Q: What is the target?

A: A four helix bundle protein from a Flavobacteriales bacterium, or possibly one domain of it.

Q: We start from a 66-residue minibinder.

Target: MNLDIWNLGMDLAVEVYKVTKEFPKHETSGLQSELRRCCVSIPSKIAEGAQRNNDAEFHLLLGDAAGYAAELITQVVLAKRLGFINSAERDTLVDKAEHIMNSIFKLQGKLKPKGKSGSGLKVAKKNLSNKK

Starting binder: DEESDEERDNRYLEAVFEFFANPGGARLERFYRRESKHLPPKDAEEFRKVYERFKAARRKAEAEAQ

Computed backbone of the complex, before any changes:
Amino acid sequence: MNLDIWNLGMDLAVEVYKVTKEFPKHETSGLQSELRRCCVSIPSKIAEGAQRNNDAEFHLLLGDAAGYAAELITQVVLAKRLGFINSAERDTLVDKAEHIMNSIFKLQGKLKPKGKSGSGLKVAKKNLSNKK
Amino acid sequence: DEESDEERDNRYLEAVFEFFANPGGARLERFYRRESKHLPPKDAEEFRKVYERFKAARRKAEAEAQ
Repeated sequence: MNLDIWNLGMDLAVEVYKVTKEFPKHETSGLQSELRRCCVSIPSKIAEGAQRNNDAEFHLLLGDAAGYAAELITQVVLAKRLGFINSAERDTLVDKAEHIMNSIFKLQGKLKPKGKSGSGLKVAKKNLSNKK
Repeated sequence: DEESDEERDNRYLEAVFEFFANPGGARLERFYRRESKHLPPKDAEEFRKVYERFKAARRKAEAEAQ
């Protein structure tokens, strides 16, 4: 099992639980719950994918983990805009989530033969070429 | 000179929308529907404006790829 991105996911989840501990009580079933569910899903999907012993399935489940990381970033920005966390907490959580997403993309690249990615290959290349 | 706090929020959200727009429009739509449900009206309107911009960009990119 590749433990590096799984450990990054676990570290992020711990930080999310710390940061959301003091959320207003009425958010227990709201944004606090959503942040916590989302952050736990990241390492869970990584572990599930690694256990499938199938590169195509691992690639798919890594995509799900990246999706949860992107959703987490949205919820973190929302939490900051609502005043539940400050800018430093937002930046810390976003930086961790982006690091995980980049690590997932690197691993996904190793799991697929060139030219056999899903329907979004052209769009993905376009986004990558826009980096400087 | 420095990126404002709100500019950073917007940059983070734009990166997220770009991520969901790249695999296809259905993924972007599901993401938007899920996240917009819990927004106050003012934030929901701003979220919708960003969504529509990326939706239009996705349609254009698909048309050019044909």

Where does it sit?

A: On a helical face running from the target's small A66, G67 and A70, past T74, V77 and L78, to the charged K80, R81 and R90. All structures and binding outcomes here are computed, not measured.

Q: The first trial makes mutations D9E, F19Y, F31H and L39V. Binder D9 pairs with target K80 and R90, F19 lies against target A70, M101 and F105, F31 meets target E71 and T74, and L39 touches target L78. What happens to affinity?

A: It is predicted to rise greatly, and all four carry forward. E9 adds a salt bridge to target R81, probably through its longer reach, and H31 hydrogen-bonds to target T74. Y19 and V39 keep their predecessors' contacts. No single mutation can claim the gain.

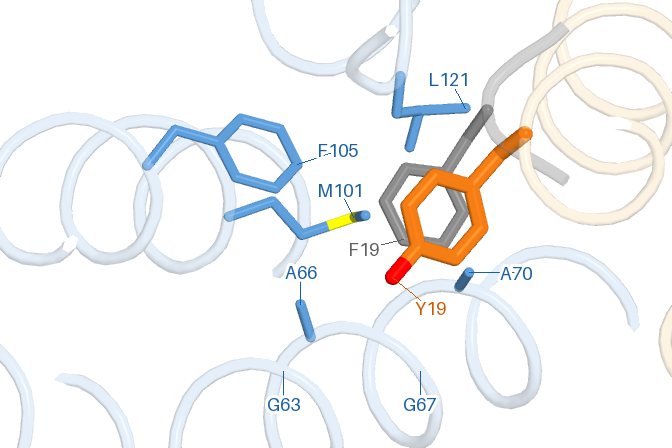
F19Y near target A70, M101 and F105, with the old side chain gray, the new one orange and target residues blue. The close-ups each come from a single predicted structure, whose polar contacts are dashed; some don't hold up in repeat predictions, and the text doesn't count them.

Q: Binder L13 rests on target T74 and V77, and F47 on target T74. What would you anticipate from L13M with F47E?

A: A steep predicted decline, with no reliable placement of the binder. A charge replacing the ring at 47 may disrupt the packing around target T74.

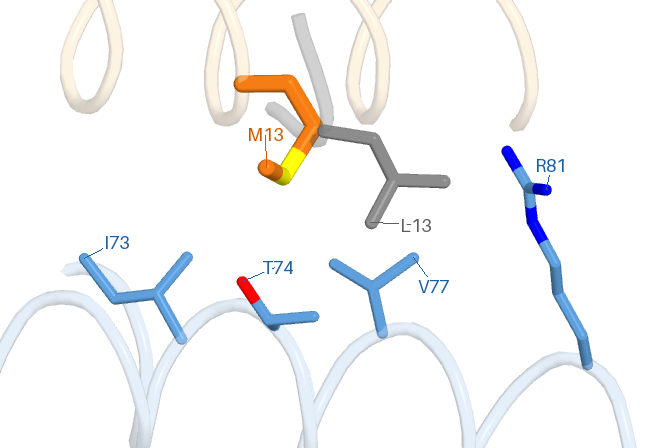
L13M beside target I73, T74, V77 and R81.

Q: Binder E6 grazes target R81, N10 hydrogen-bonds to it, A15 has no steady partner, and V39 touches target L78. Explain what E6Y, N10R, A15S and V39L do.

A: They badly impair predicted binding, leaving the pose uncertain. R10 would bring positive charge toward target R81, a plausible source of repulsion.

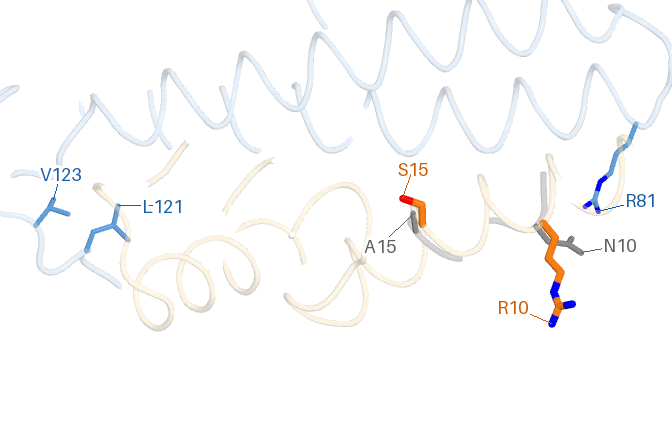
A15S and N10R with target R81, L121 and V123.

Q: Binder D5 pairs with target K80 and R90, and R34 with target E34 and E71. A15 makes no steady contact, and D43 brushes target R81. Do D5Q, A15L, R34H and D43W weaken the interaction?

A: Yes, severely in the prediction, and no dependable complex emerges. Giving up salt bridges at both 5 and 34 is a likely contributor.

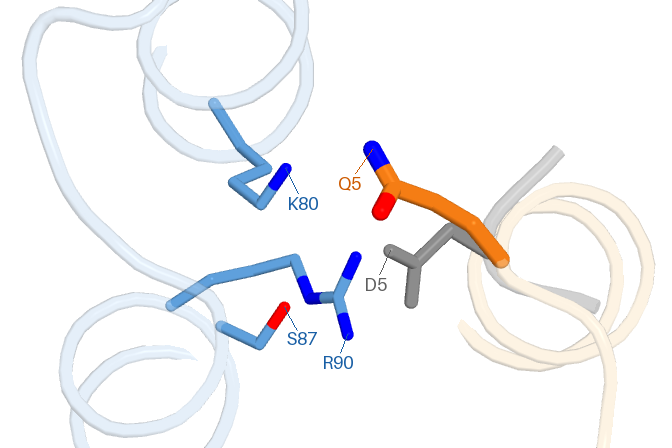
D5Q near target K80, S87 and R90.

Q: Binder E2 has no steady partner, while N10 hydrogen-bonds to target R81. How does E2P with N10D compare with the best design so far?

A: Predicted affinity matches it closely, so neither is kept. P2 makes no steady contact, and D10 forms a salt bridge with target R81. That arginine already pairs with binder E9, so another acid may add little.

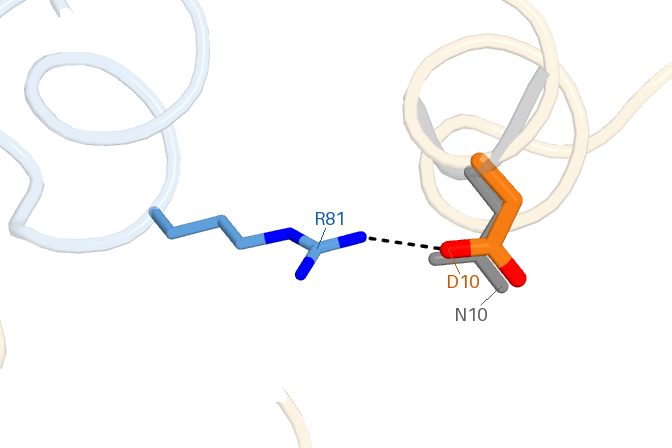
N10D beside target R81.

Q: Binder L13 and F47 meet target T74, V16 sits on target A70 and I73, and R11 has no steady contact. Would R11N, L13A, V16A and F47Y be worth keeping?

A: No, predicted binding falls sharply and the pose becomes unreliable. Two alanines probably leave too little hydrophobic bulk against the target helix.

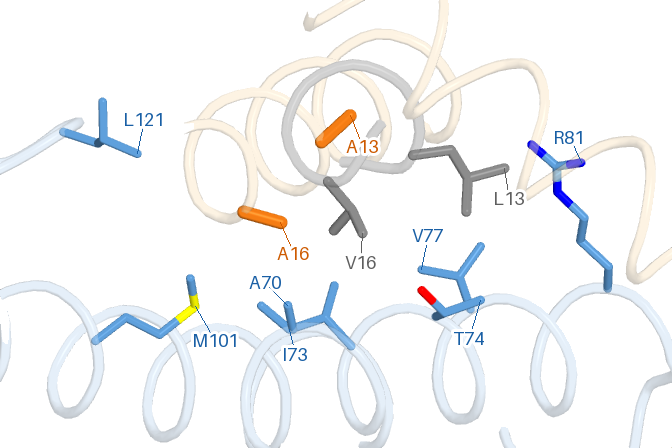
V16A and L13A facing target A70, I73, T74 and V77.

Q: Binder L13 covers target T74 and V77, F20 covers target G67 and A70, and V39 meets target L78. E18 lacks a steady partner. What do L13E, E18A, F20L and V39A do to affinity?

A: They lower it greatly in the model, which cannot settle on a pose. Burying a charge at 13 while shrinking two other hydrophobic side chains is likely costly.

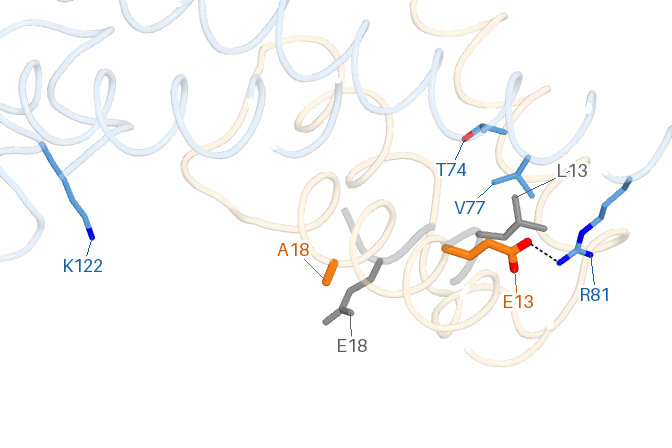
L13E and E18A with target T74, V77, R81 and K122.

Q: Binder E35 lies on target T74, hydrogen-bonds to target Q75 and sits near the like-charged target E71. R11 still has no steady contact. What would you expect from R11I with E35F?

A: A large predicted decline. F35 touches target E71, T74 and Q75 but cannot make the hydrogen bond, and binder H38 loses target L31. I11 finds no steady partner. The ring may suit this polar patch poorly, though I11 could share the blame.

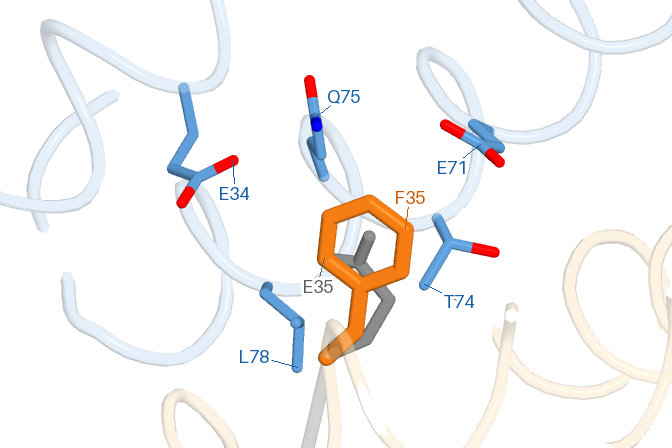
E35F among target E71, T74, Q75 and L78.

Q: Binder R34 pairs with target E34 and E71, H38 contacts target G30 and L31, and P40 rests on target R81 and L82. E18 has no steady partner. Explain the effect of E18Y, R34Q, H38E and P40M.

A: Predicted binding is heavily impaired, with no trustworthy pose. Removing a positive charge and adding a negative one near the target's glutamates may be responsible, as may losing the loop's rigid proline.

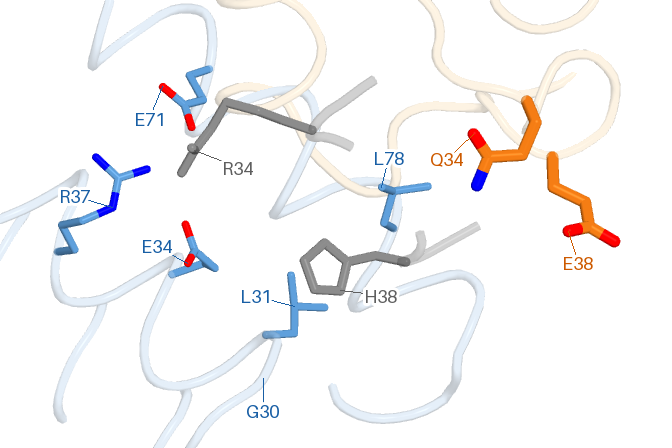
H38E and R34Q near target L31, E34, R37 and E71, with the variant laid onto the earlier design's pose.

Q: Binder D5 pairs with target K80 and R90, and H31 hydrogen-bonds to target T74 while touching target E71. Do D5S and H31S weaken the interaction?

A: Yes, the predicted loss is large and the binder's position is unresolved. Serine lacks both the aspartate's charge and the histidine's reach, and either could matter.

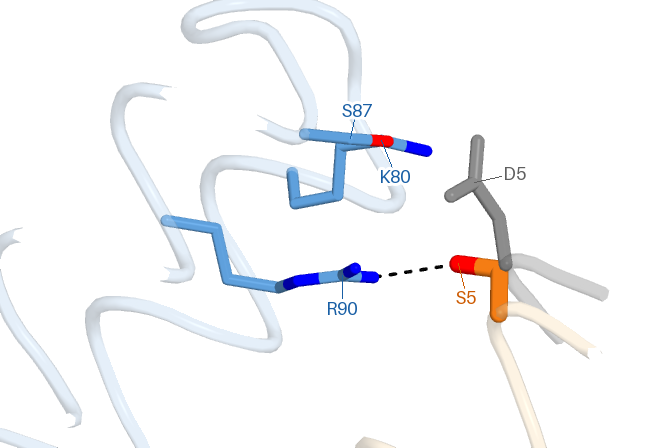
D5S near target K80, S87 and R90.

Q: Binder H31 and F47 both contact target T74. How does H31N with F47L compare with the best design so far?

A: It falls far short in predicted affinity, without a credible pose. Asparagine can still hydrogen-bond, so losing the two rings may be the problem.

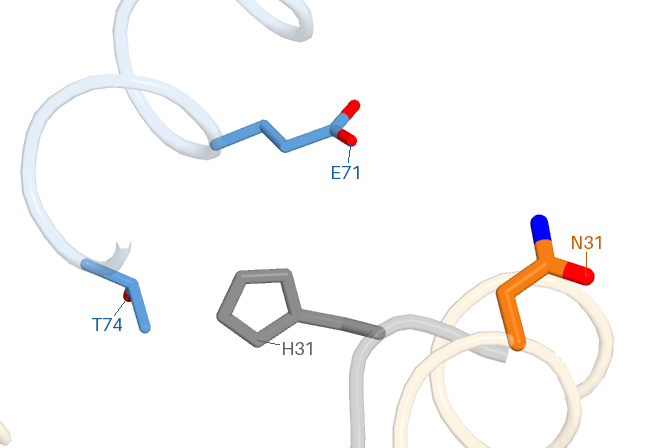
H31N by target E71 and T74, with the variant laid onto the earlier design's pose.

Q: Binder R8 pairs with target D91 but sits near target R90, and E35 hydrogen-bonds to target Q75 but sits near target E71. Would R8Y and E35Q be worth keeping?

A: Yes, predicted binding improves, and both carry forward. Y8 lies against target R90 and hydrogen-bonds to target D91. Q35 stays on target T74 and Q75, though without the hydrogen bond. Binder Y12 trades target V77 for I73 and a hydrogen bond to E98. Each mutation removes a like-charge pairing, which may explain the gain.

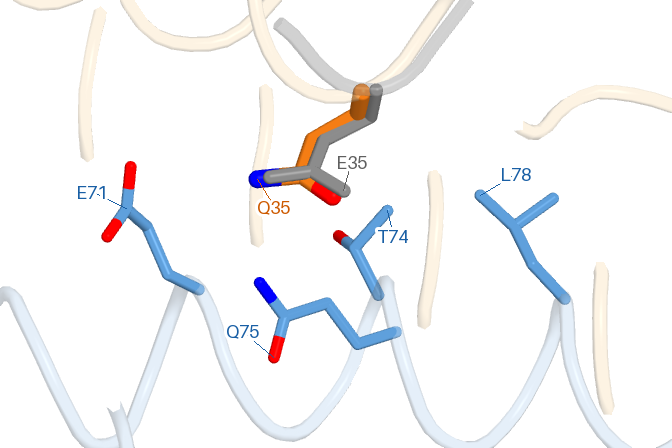
E35Q among target E71, T74, Q75 and L78.

Q: Binder R27 only skims target G63 and G67. What does R27N do to affinity?

A: It raises predicted affinity and joins the best design so far. N27 has no steady target contact, and binder D5 loses a hydrogen bond to target S87, so the contacts do not explain the gain.

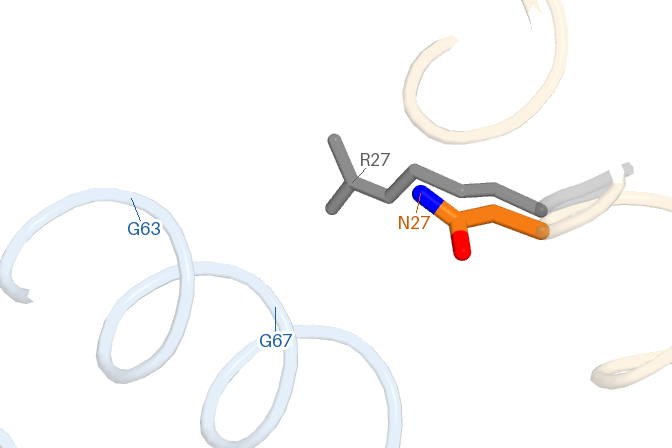
R27N near target G63 and G67.

Q: Binder P23 has no steady partner, and D43 brushes target R81. What would you anticipate from P23L with D43F?

A: A large predicted decline. L23 grazes target G67, F43 finds no steady contact, and the binder shifts. Its Y19 loses target F105 and L121, and its E3 loses target K126. Replacing the proline may reshape the loop after the first helix.

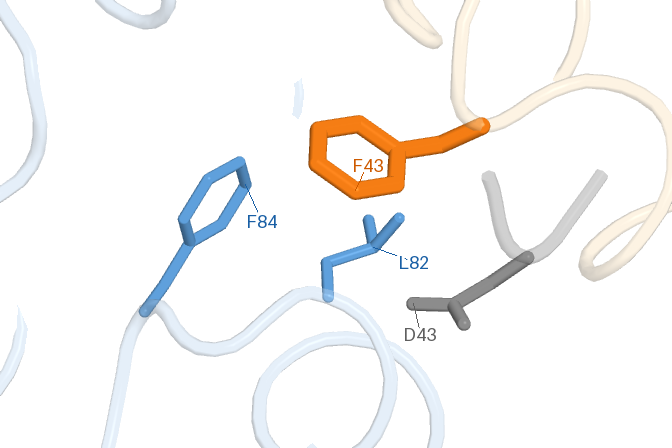
D43F near target L82 and F84, with the old binder laid onto the new pose.

Q: Binder R11 now lies along target V123, A124 and K126, hydrogen-bonding to the A124 backbone. R34 sits near target R37, F47 grazes target T74, and D1 has no steady partner. Explain what D1A, R11Y, R34Y and F47I do.

A: They strongly impair predicted binding, and no clear pose remains. Losing R11's hold on the target's tail could contribute, as could altered packing around binder position 47.

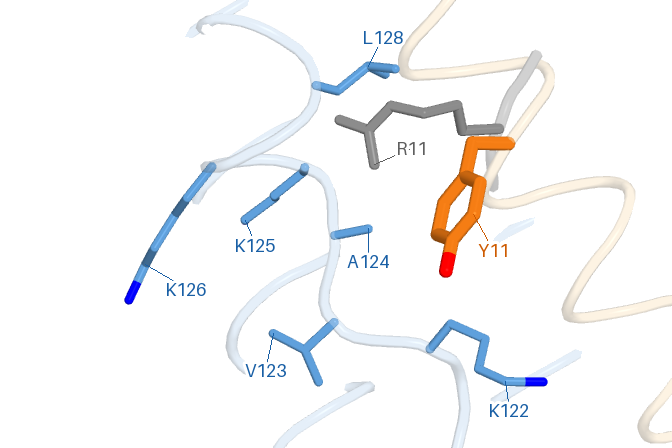
R11Y beside target V123, A124, K125 and K126.

Q: Binder D1 has no steady target contact. Does D1N alone weaken the interaction?

A: No, predicted binding is essentially unaffected, and it is not kept. N1 also lacks a steady partner, so charge here seems unimportant.

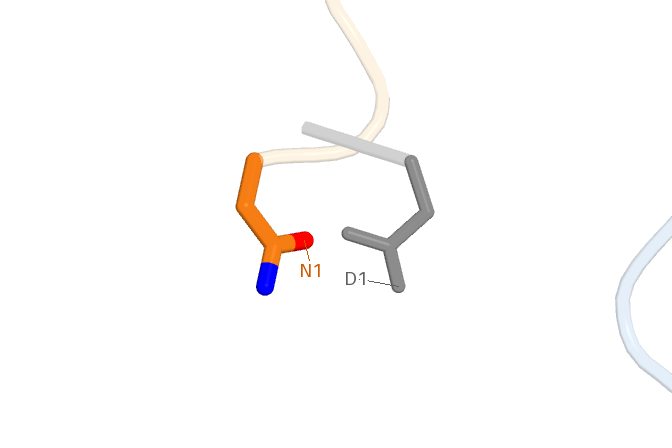
D1N, with the old binder laid onto the new pose and no target residue close enough to draw.

Q: Which design is best overall?

A: The one carrying R8Y, D9E, F19Y, R27N, F31H, E35Q and L39V. Its modelled interface is confident, and its predicted binding far exceeds the start's.

Final binder: DEESDEEYENRYLEAVFEYFANPGGANLERHYRRQSKHVPPKDAEEFRKVYERFKAARRKAEAEAQ

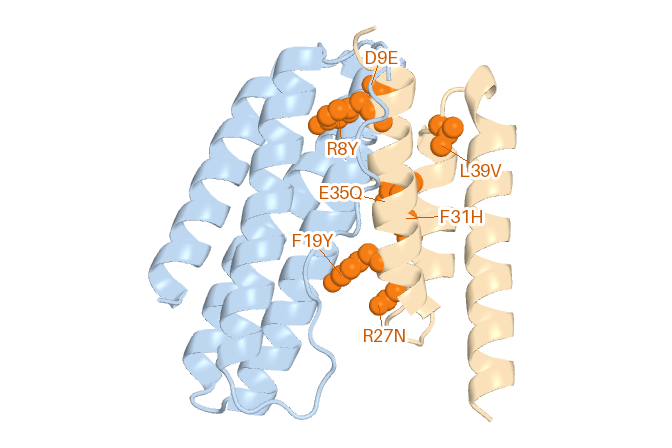
The final complex, with the target pale blue, the binder pale orange and side chains that differ from the start as orange spheres.

Q: What does this target want from a binder?

A: The predictions favor acids at binder positions 5 and 9 facing the target's K80, R81 and R90 cluster, with tyrosine at 8 and asparagine or aspartate at 10. Hydrophobic L13, V16 and F20 cover the target helix from G67 to V77, while Y12 and Y19 reach target E98, M101 and F105, and R11 holds the tail. Polar H31 and Q35 suit target T74 and its neighbors, and V39 and P40 cover target L78 and L82.

They disfavor shrinking or charging the hydrophobic contacts, neutralizing D5, placing positive charge near target R81, and replacing F47 or the loop prolines. Those warnings come from combined mutations, so each is an inference.